Client: My target is a bacterial methylated-DNA--protein-cysteine methyltransferase, a DNA repair protein.

Its sequence is: MTSFTYIDSPLGRLLLAAEESALTGLWIEGQRYFASTLPENAIRNDKLQIFRDAHCWLDAYFAGGAPGALPALSPRGTAFRKTVWNELLKIPHGTTVTYGELAARLQVVSDRPTSPRAVAGAVAHNPISLLIPCHRVVAANGIGGYAGGTDRKLWLLNLERN

My starting minibinder is: MSSEARRILRELLELARSSPRPDWGRFRRIVRRALRSLSPEERKEAAREFKRLLREEAKSNPSVRKYANGYKFQVYRLAGRSAEDLFRE

Here is the predicted structure of the unmutated complex.
């Protein structure tokens, strides 16, 4: 059974979802693919420990620091997409990689050719914004797109560098 | 800048100044309500001035310094200014 809650942030209201004791979603109001993996039968439960842990992490993050250990994550998606999201988790706070660098890492990790289009699609469909740091993937010639919009992406990258 | 815009900026600055831990929801609601009473050009000017005022407050207020980027972003976003404008200025 999926539970959800809301947490306010400087980016707008965040929708968080969890199953058991792991986050399955975090969406920023107005982003593309909002709530895409949230089941229709999800029930609001503001008191789950996983949501309190996520709130603590988010508070530290928005204060400009590099937060400590992530709360437990269990994003739903294809095996390929989960591989991409696992590689995103390795991108350190305050740093970026290009889509080309990410694709190269994925080719090594999966020991198979990767499609740049499929990689970009997996990045864009990240169901746990902020915690899985898809905003840290940039284009070779600029910051690139972001499901939350380029203004939020620029702000997040600036927050992490300062 | 109009007297209403100045009043709005004082309210926003005071909320930021008096809030050791930000209430982002309350701040967002006040910003949204206040900026609806301003023209698009007044909103842009108010956002720029809020950035300046908040920078000055941050010099002596650690809580404001810590969260200033969030406050400024909310005002810029709701005033219809881009994040590029925020960092260019």

Where does it sit?

Consultant: Across the target's Asp8 to Gly12 stretch and two helices, one bearing Ala63, the other Asp151 and Trp155. All structures and outcomes here are computed, not measured.

Client: Are the binder replacements Gly25 to Arg and Lys66 to Val predicted to strengthen or weaken binding?

Consultant: Predicted to weaken it, so the start remains our reference, the best design so far, on which each step builds. Gly25 grazes target Asp8, and Lys66 rests against target Ala63. The variant cannot be placed reliably, leaving the cause open.

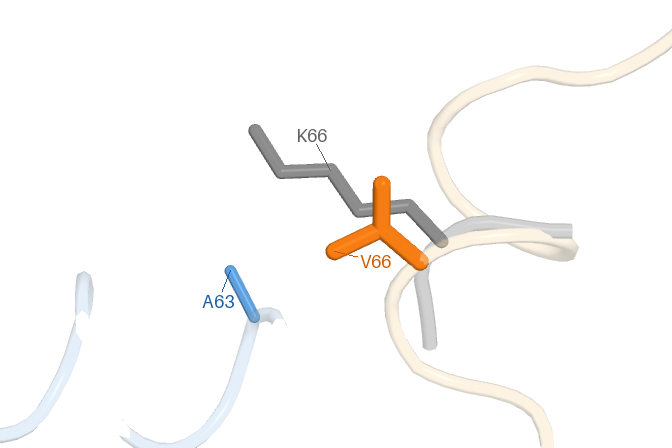
Binder Lys66 to Val beside target Ala63, with the old side chain gray, the new one orange and target residues blue. The close-ups each come from a single predicted structure, whose polar contacts are dashed; only those that persist from model to model count as bonds in the text.

Client: Is a variant with Trp24 to Tyr, Lys72 to Ile and Arg81 to Leu predicted to bind more strongly?

Consultant: Yes, far more strongly in the model, and it becomes the reference. Tyr24 covers target Asp8, Ser9 and Pro10 as tryptophan does, while positions 72 and 81 make no lasting contact before or after. Binder Tyr67, Asn69 and Glu84 actually lose packing, so the contacts don't explain the gain, and no single replacement can take credit.

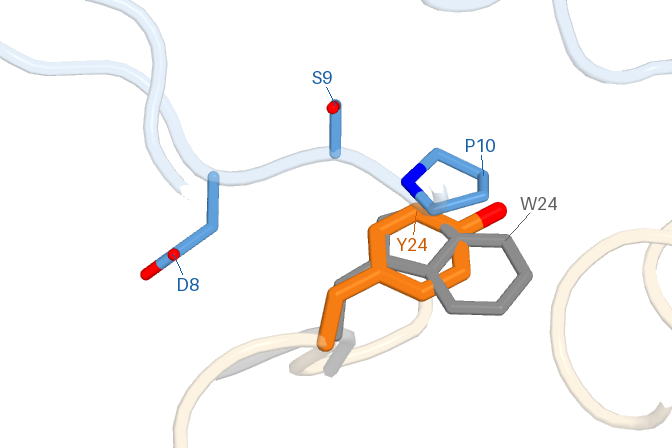
Trp24 to Tyr beside target Asp8, Ser9 and Pro10.

Client: If the binder carried Ser82 to Thr, would binding get stronger?

Consultant: Yes, it is expected to, and this becomes the reference. Either loop residue only brushes target Asp151. Threonine's branched side chain might steady the loop, but that is inference.

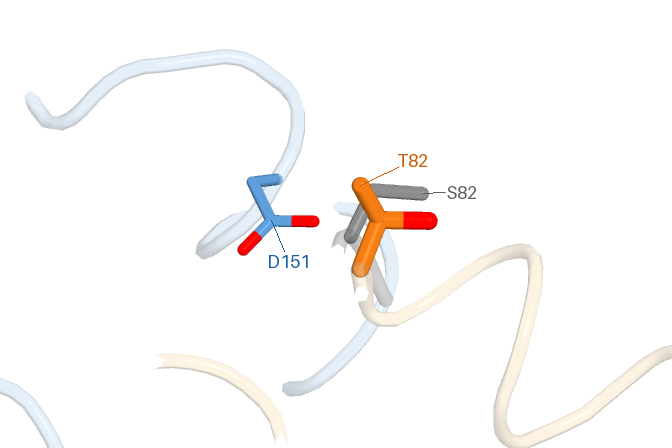
Ser82 to Thr beside target Asp151.

Client: Is Arg21 to Leu with Tyr24 to Phe worth synthesizing for tighter binding?

Consultant: No, predicted binding is far worse. Leucine cannot form Arg21's salt bridge to target Asp59, and phenylalanine removes the hydroxyl from the ring covering target Asp8 to Pro10. Either loss could matter; no dependable bound structure emerges.

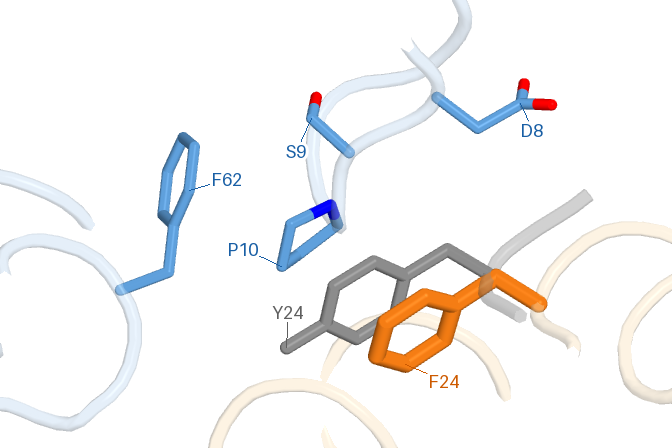
Tyr24 to Phe, overlaid on the reference pose, with target Asp8, Ser9, Pro10 and Phe62.

Client: Does Glu84 to Asp strengthen or weaken binding?

Consultant: It is predicted to weaken it greatly. Glu84 skims target Asp151 and Leu154, whereas Asp84 settles against Leu154, which hardly explains a loss. Aspartate suits helices less well, so it may unsettle the binder's fifth helix.

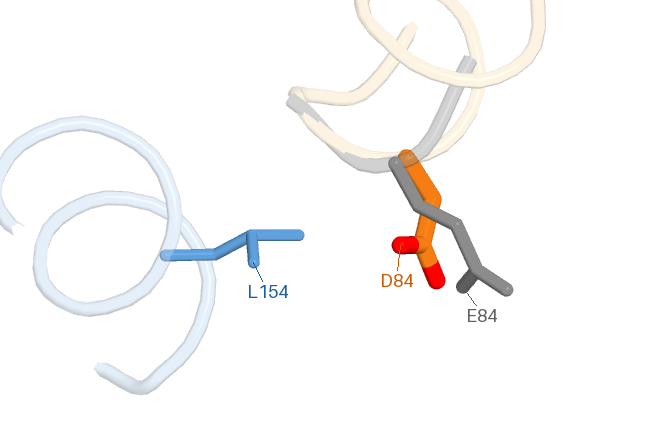
Glu84 to Asp beside target Leu154.

Client: Is the Tyr24 to His variant predicted to bind more strongly?

Consultant: No, it is modelled as weaker. Histidine still meets target Asp8, Ser9 and Pro10, but binder Phe73 loses contact with target Asp151. The smaller, more polar ring may cover this patch less well.

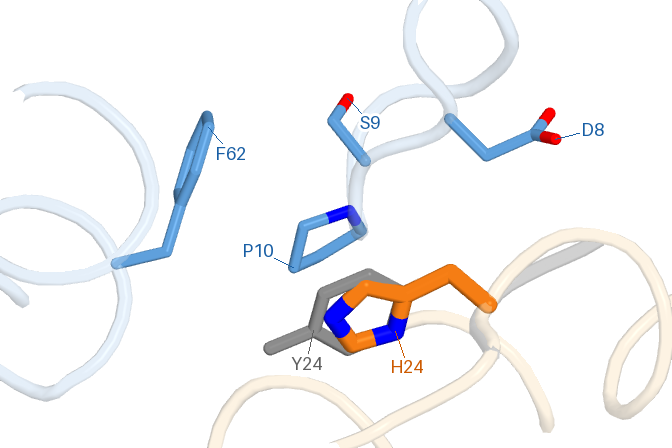
Tyr24 to His with target Asp8, Ser9, Pro10 and Phe62.

Client: With Arg21 to Ala, Tyr24 to Trp and Arg77 to Gln, would binding get stronger?

Consultant: No, it is expected to weaken sharply. Trp24 keeps the same neighbours, but Ala21 loses the salt bridge to target Asp59 and Gln77 the one to target Asp151. Binder Arg28 also loses its bridge to target Asp8. New contacts from binder Tyr67 and Asn69 apparently cannot offset the lost charge pairing.

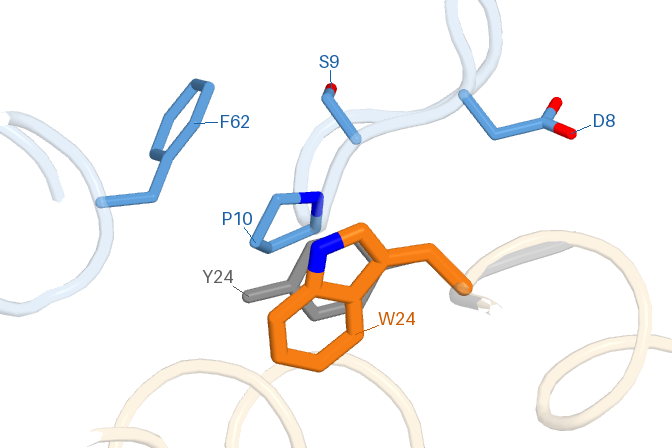
Tyr24 to Trp with target Asp8, Ser9, Pro10 and Phe62.

Client: Is Leu86 to Met worth making?

Consultant: Probably not; predicted binding looks unchanged, so the reference keeps leucine. Flexible methionine lies against target Trp155, which leucine scarcely reaches, without evident benefit.

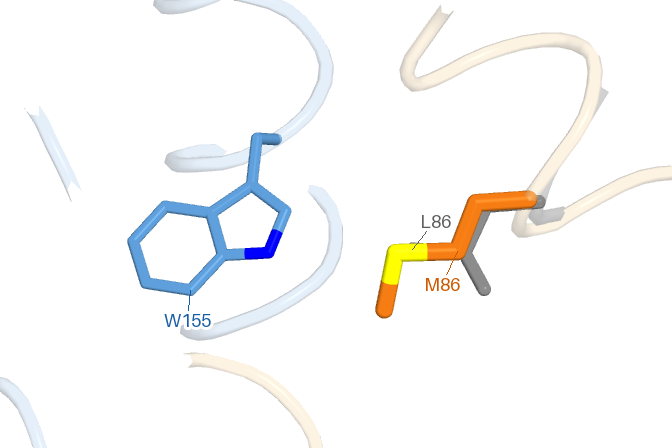
Leu86 to Met beside target Trp155.

Client: Do Gly70 to Val and Phe73 to Trp strengthen or weaken binding?

Consultant: Neither; predicted binding stays about the same, and the reference stands. Val70 turns glycine's glancing contacts into packing against target Pro10, Phe62 and Trp155. Trp73 hydrogen-bonds to the Pro10 backbone but gives up phenylalanine's contacts with target Leu11 and Arg152, and binder Arg77 loses its salt bridge. Gains and losses may cancel.

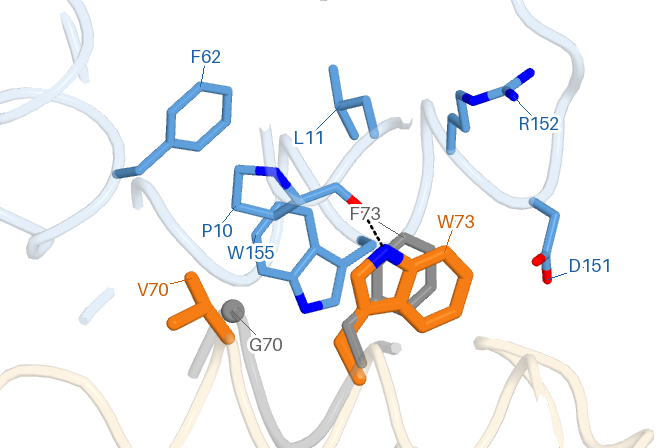
Phe73 to Trp and Gly70 to Val amid target Pro10, Leu11, Phe62 and Trp155.

Client: Does Arg21 to Tyr with Gln74 to Arg bind more strongly?

Consultant: No, it is predicted to bind far more weakly. Tyrosine lacks the charge that pairs with target Asp59, and a long cation replaces the glutamine lying on target Pro10. With no trustworthy placement of the variant, both remain suspects.

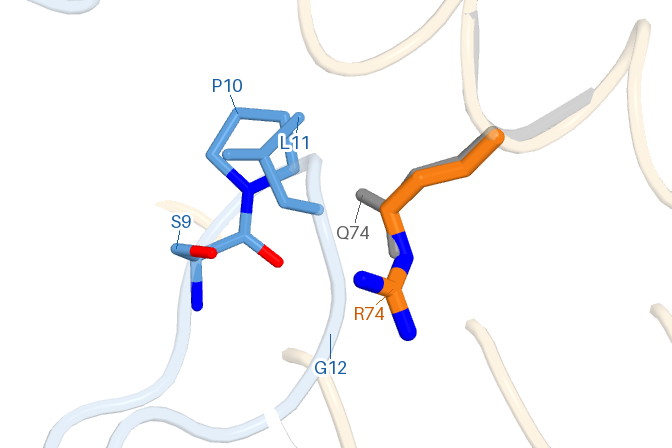
Gln74 to Arg, overlaid on the reference pose, with target Ser9 through Gly12.

Client: If the binder carried Asn69 to Lys, Phe73 to His and Glu84 to Arg, would binding tighten?

Consultant: No, computed binding weakens instead. Lys69 reaches target Leu159 and Asn162, where asparagine only skims Trp155 and Leu159, and position 84 stays marginal. Of phenylalanine's target partners, His73 keeps only Trp155, suggesting that a polar ring suits this largely hydrophobic patch poorly, though its effect isn't isolated.

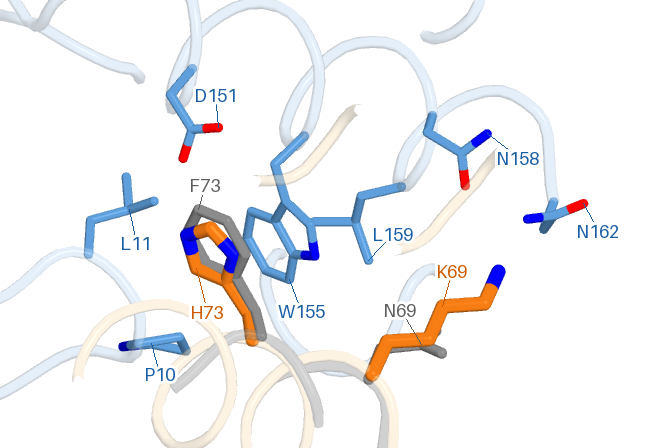
Phe73 to His and Asn69 to Lys amid target Leu11, Trp155, Leu159 and Asn162.

Client: Is Lys66 to Glu worth synthesizing?

Consultant: No, it is expected to bind much worse. Lysine leans on target Ala63, while the variant finds no convincing position. Target Asp59 lies a helical turn from Ala63, so repulsion is plausible, and would fit the milder loss in the variant carrying neutral valine.

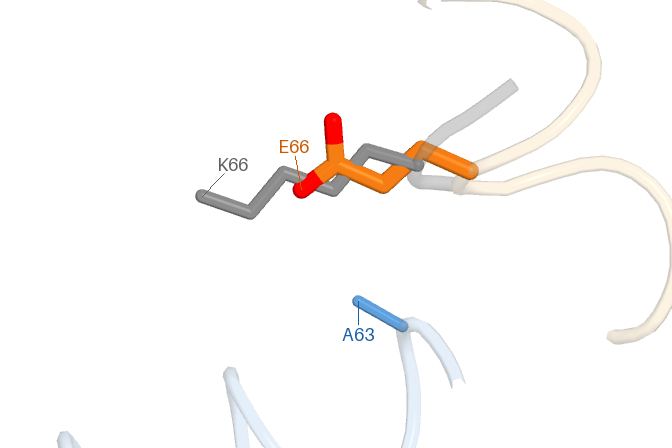
Lys66 to Glu beside target Ala63.

Client: Do Arg21 to Gly, Lys66 to Asn and Arg77 to Asn strengthen or weaken binding?

Consultant: They are predicted to weaken it. The salt bridges to target Asp59 and Asp151 disappear, and Asn66 only grazes target Phe62 and Ala63. Short, neutral residues probably lack both the reach and the charge this acidic rim calls for.

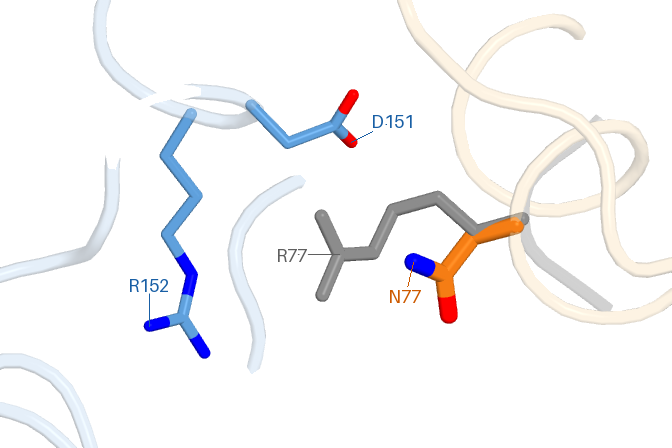
Arg77 to Asn beside target Asp151 and Arg152.

Client: Is Asn69 to Lys with Phe73 to Met predicted to bind more strongly?

Consultant: Yes, it is modelled as stronger and becomes the reference. Unlike the marginal asparagine, Lys69 lies along target Ala63 and Leu159 and hydrogen-bonds to the Asn162 backbone. Met73 keeps target Leu11 and Trp155, trading charged Asp151 and Arg152 for Pro10 and Phe62, likely better company for a flexible, nonpolar chain.

The binder also shifts. Its Pro22 meets target Asp59, its Tyr67 regains target Ala63, and its Gly70 forms a backbone hydrogen bond with target Phe62. Meanwhile its Lys66 leaves target Ala63, and its Arg28 leaves target Ser9 and Gly12. Credit belongs to the two replacements together.

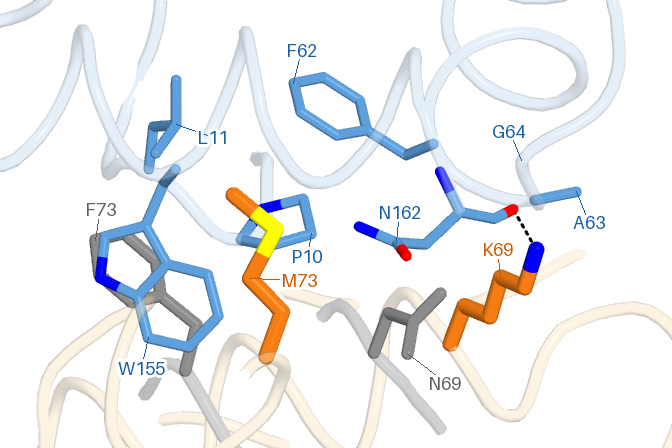
Phe73 to Met and Asn69 to Lys amid target Pro10, Leu11, Phe62, Ala63, Trp155 and Asn162.

Client: With Leu9 to Phe and Phe87 to Ala, would binding get stronger?

Consultant: No, predicted binding stays about the same, and neither is kept. Binder position 9 stays off the interface. Ala87 gives up packing against target Trp155, Asn158 and Asn162, while binder Met73 gains target Leu159. The ring may be dispensable, or its loss compensated.

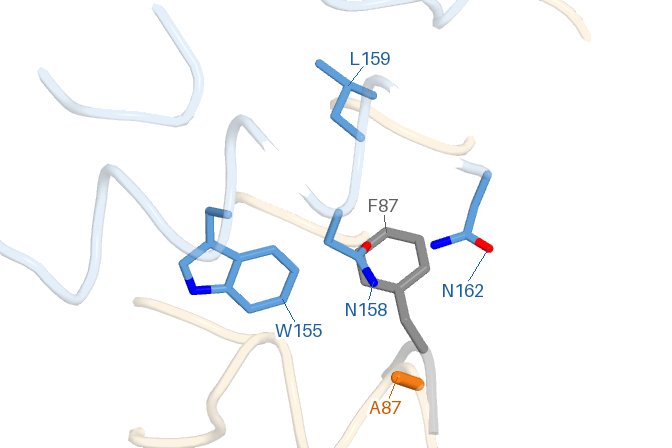
Phe87 to Ala with target Trp155, Asn158, Leu159 and Asn162.

Client: Is Arg28 to His worth making for tighter binding?

Consultant: Probably not; computed binding looks unchanged, so arginine stays. Histidine loses the salt bridge to target Asp8, and binder Arg77 loses its bridge to target Asp151. Neither seems essential in this design.

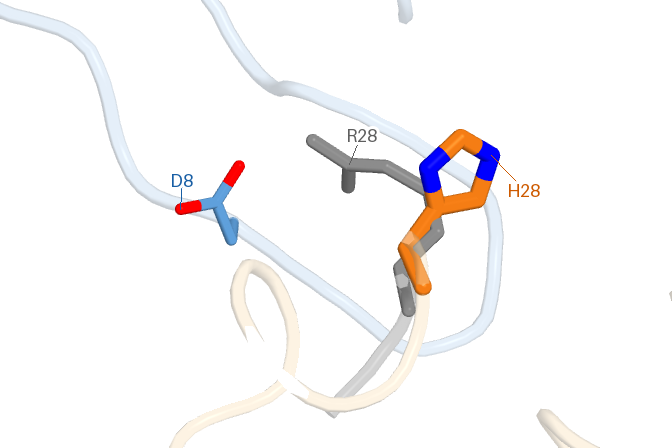
Arg28 to His beside target Asp8.

Client: Which design comes out best?

Consultant: The one carrying Trp24 to Tyr, Asn69 to Lys, Lys72 to Ile, Phe73 to Met, Arg81 to Leu and Ser82 to Thr. It is predicted to bind far better than the start, with a confidently modelled interface.

Its sequence is: MSSEARRILRELLELARSSPRPDYGRFRRIVRRALRSLSPEERKEAAREFKRLLREEAKSNPSVRKYAKGYIMQVYRLAGLTAEDLFRE

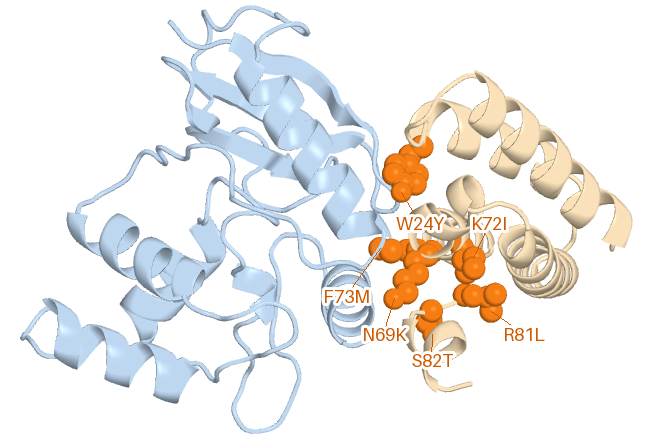
The final complex, with the target pale blue, the binder pale orange and side chains that differ from the start as orange spheres.

Client: What does this target want from a binder?

Consultant: The predictions favor a hydrophobic centre with a positively charged rim. In the centre, binder Met73 meets target Pro10, Leu11, Phe62 and Trp155, and is favored together with a long lysine at 69. Binder Tyr76, Ala83, Leu86 and Phe87 also surround that tryptophan, though 86 and 87 tolerate change. Tyrosine at 24 covers target Asp8 to Pro10, and threonine is preferred to serine at 82.

At the rim, they favor arginine at binder 21, facing target Asp59: every variant lacking it fares worse, though always alongside other replacements. The salt bridges from binder Arg28 and Arg77 look more negotiable. The predictions argue against histidine at 24, glutamate at 66, aspartate at 84 and, less certainly, histidine at 73.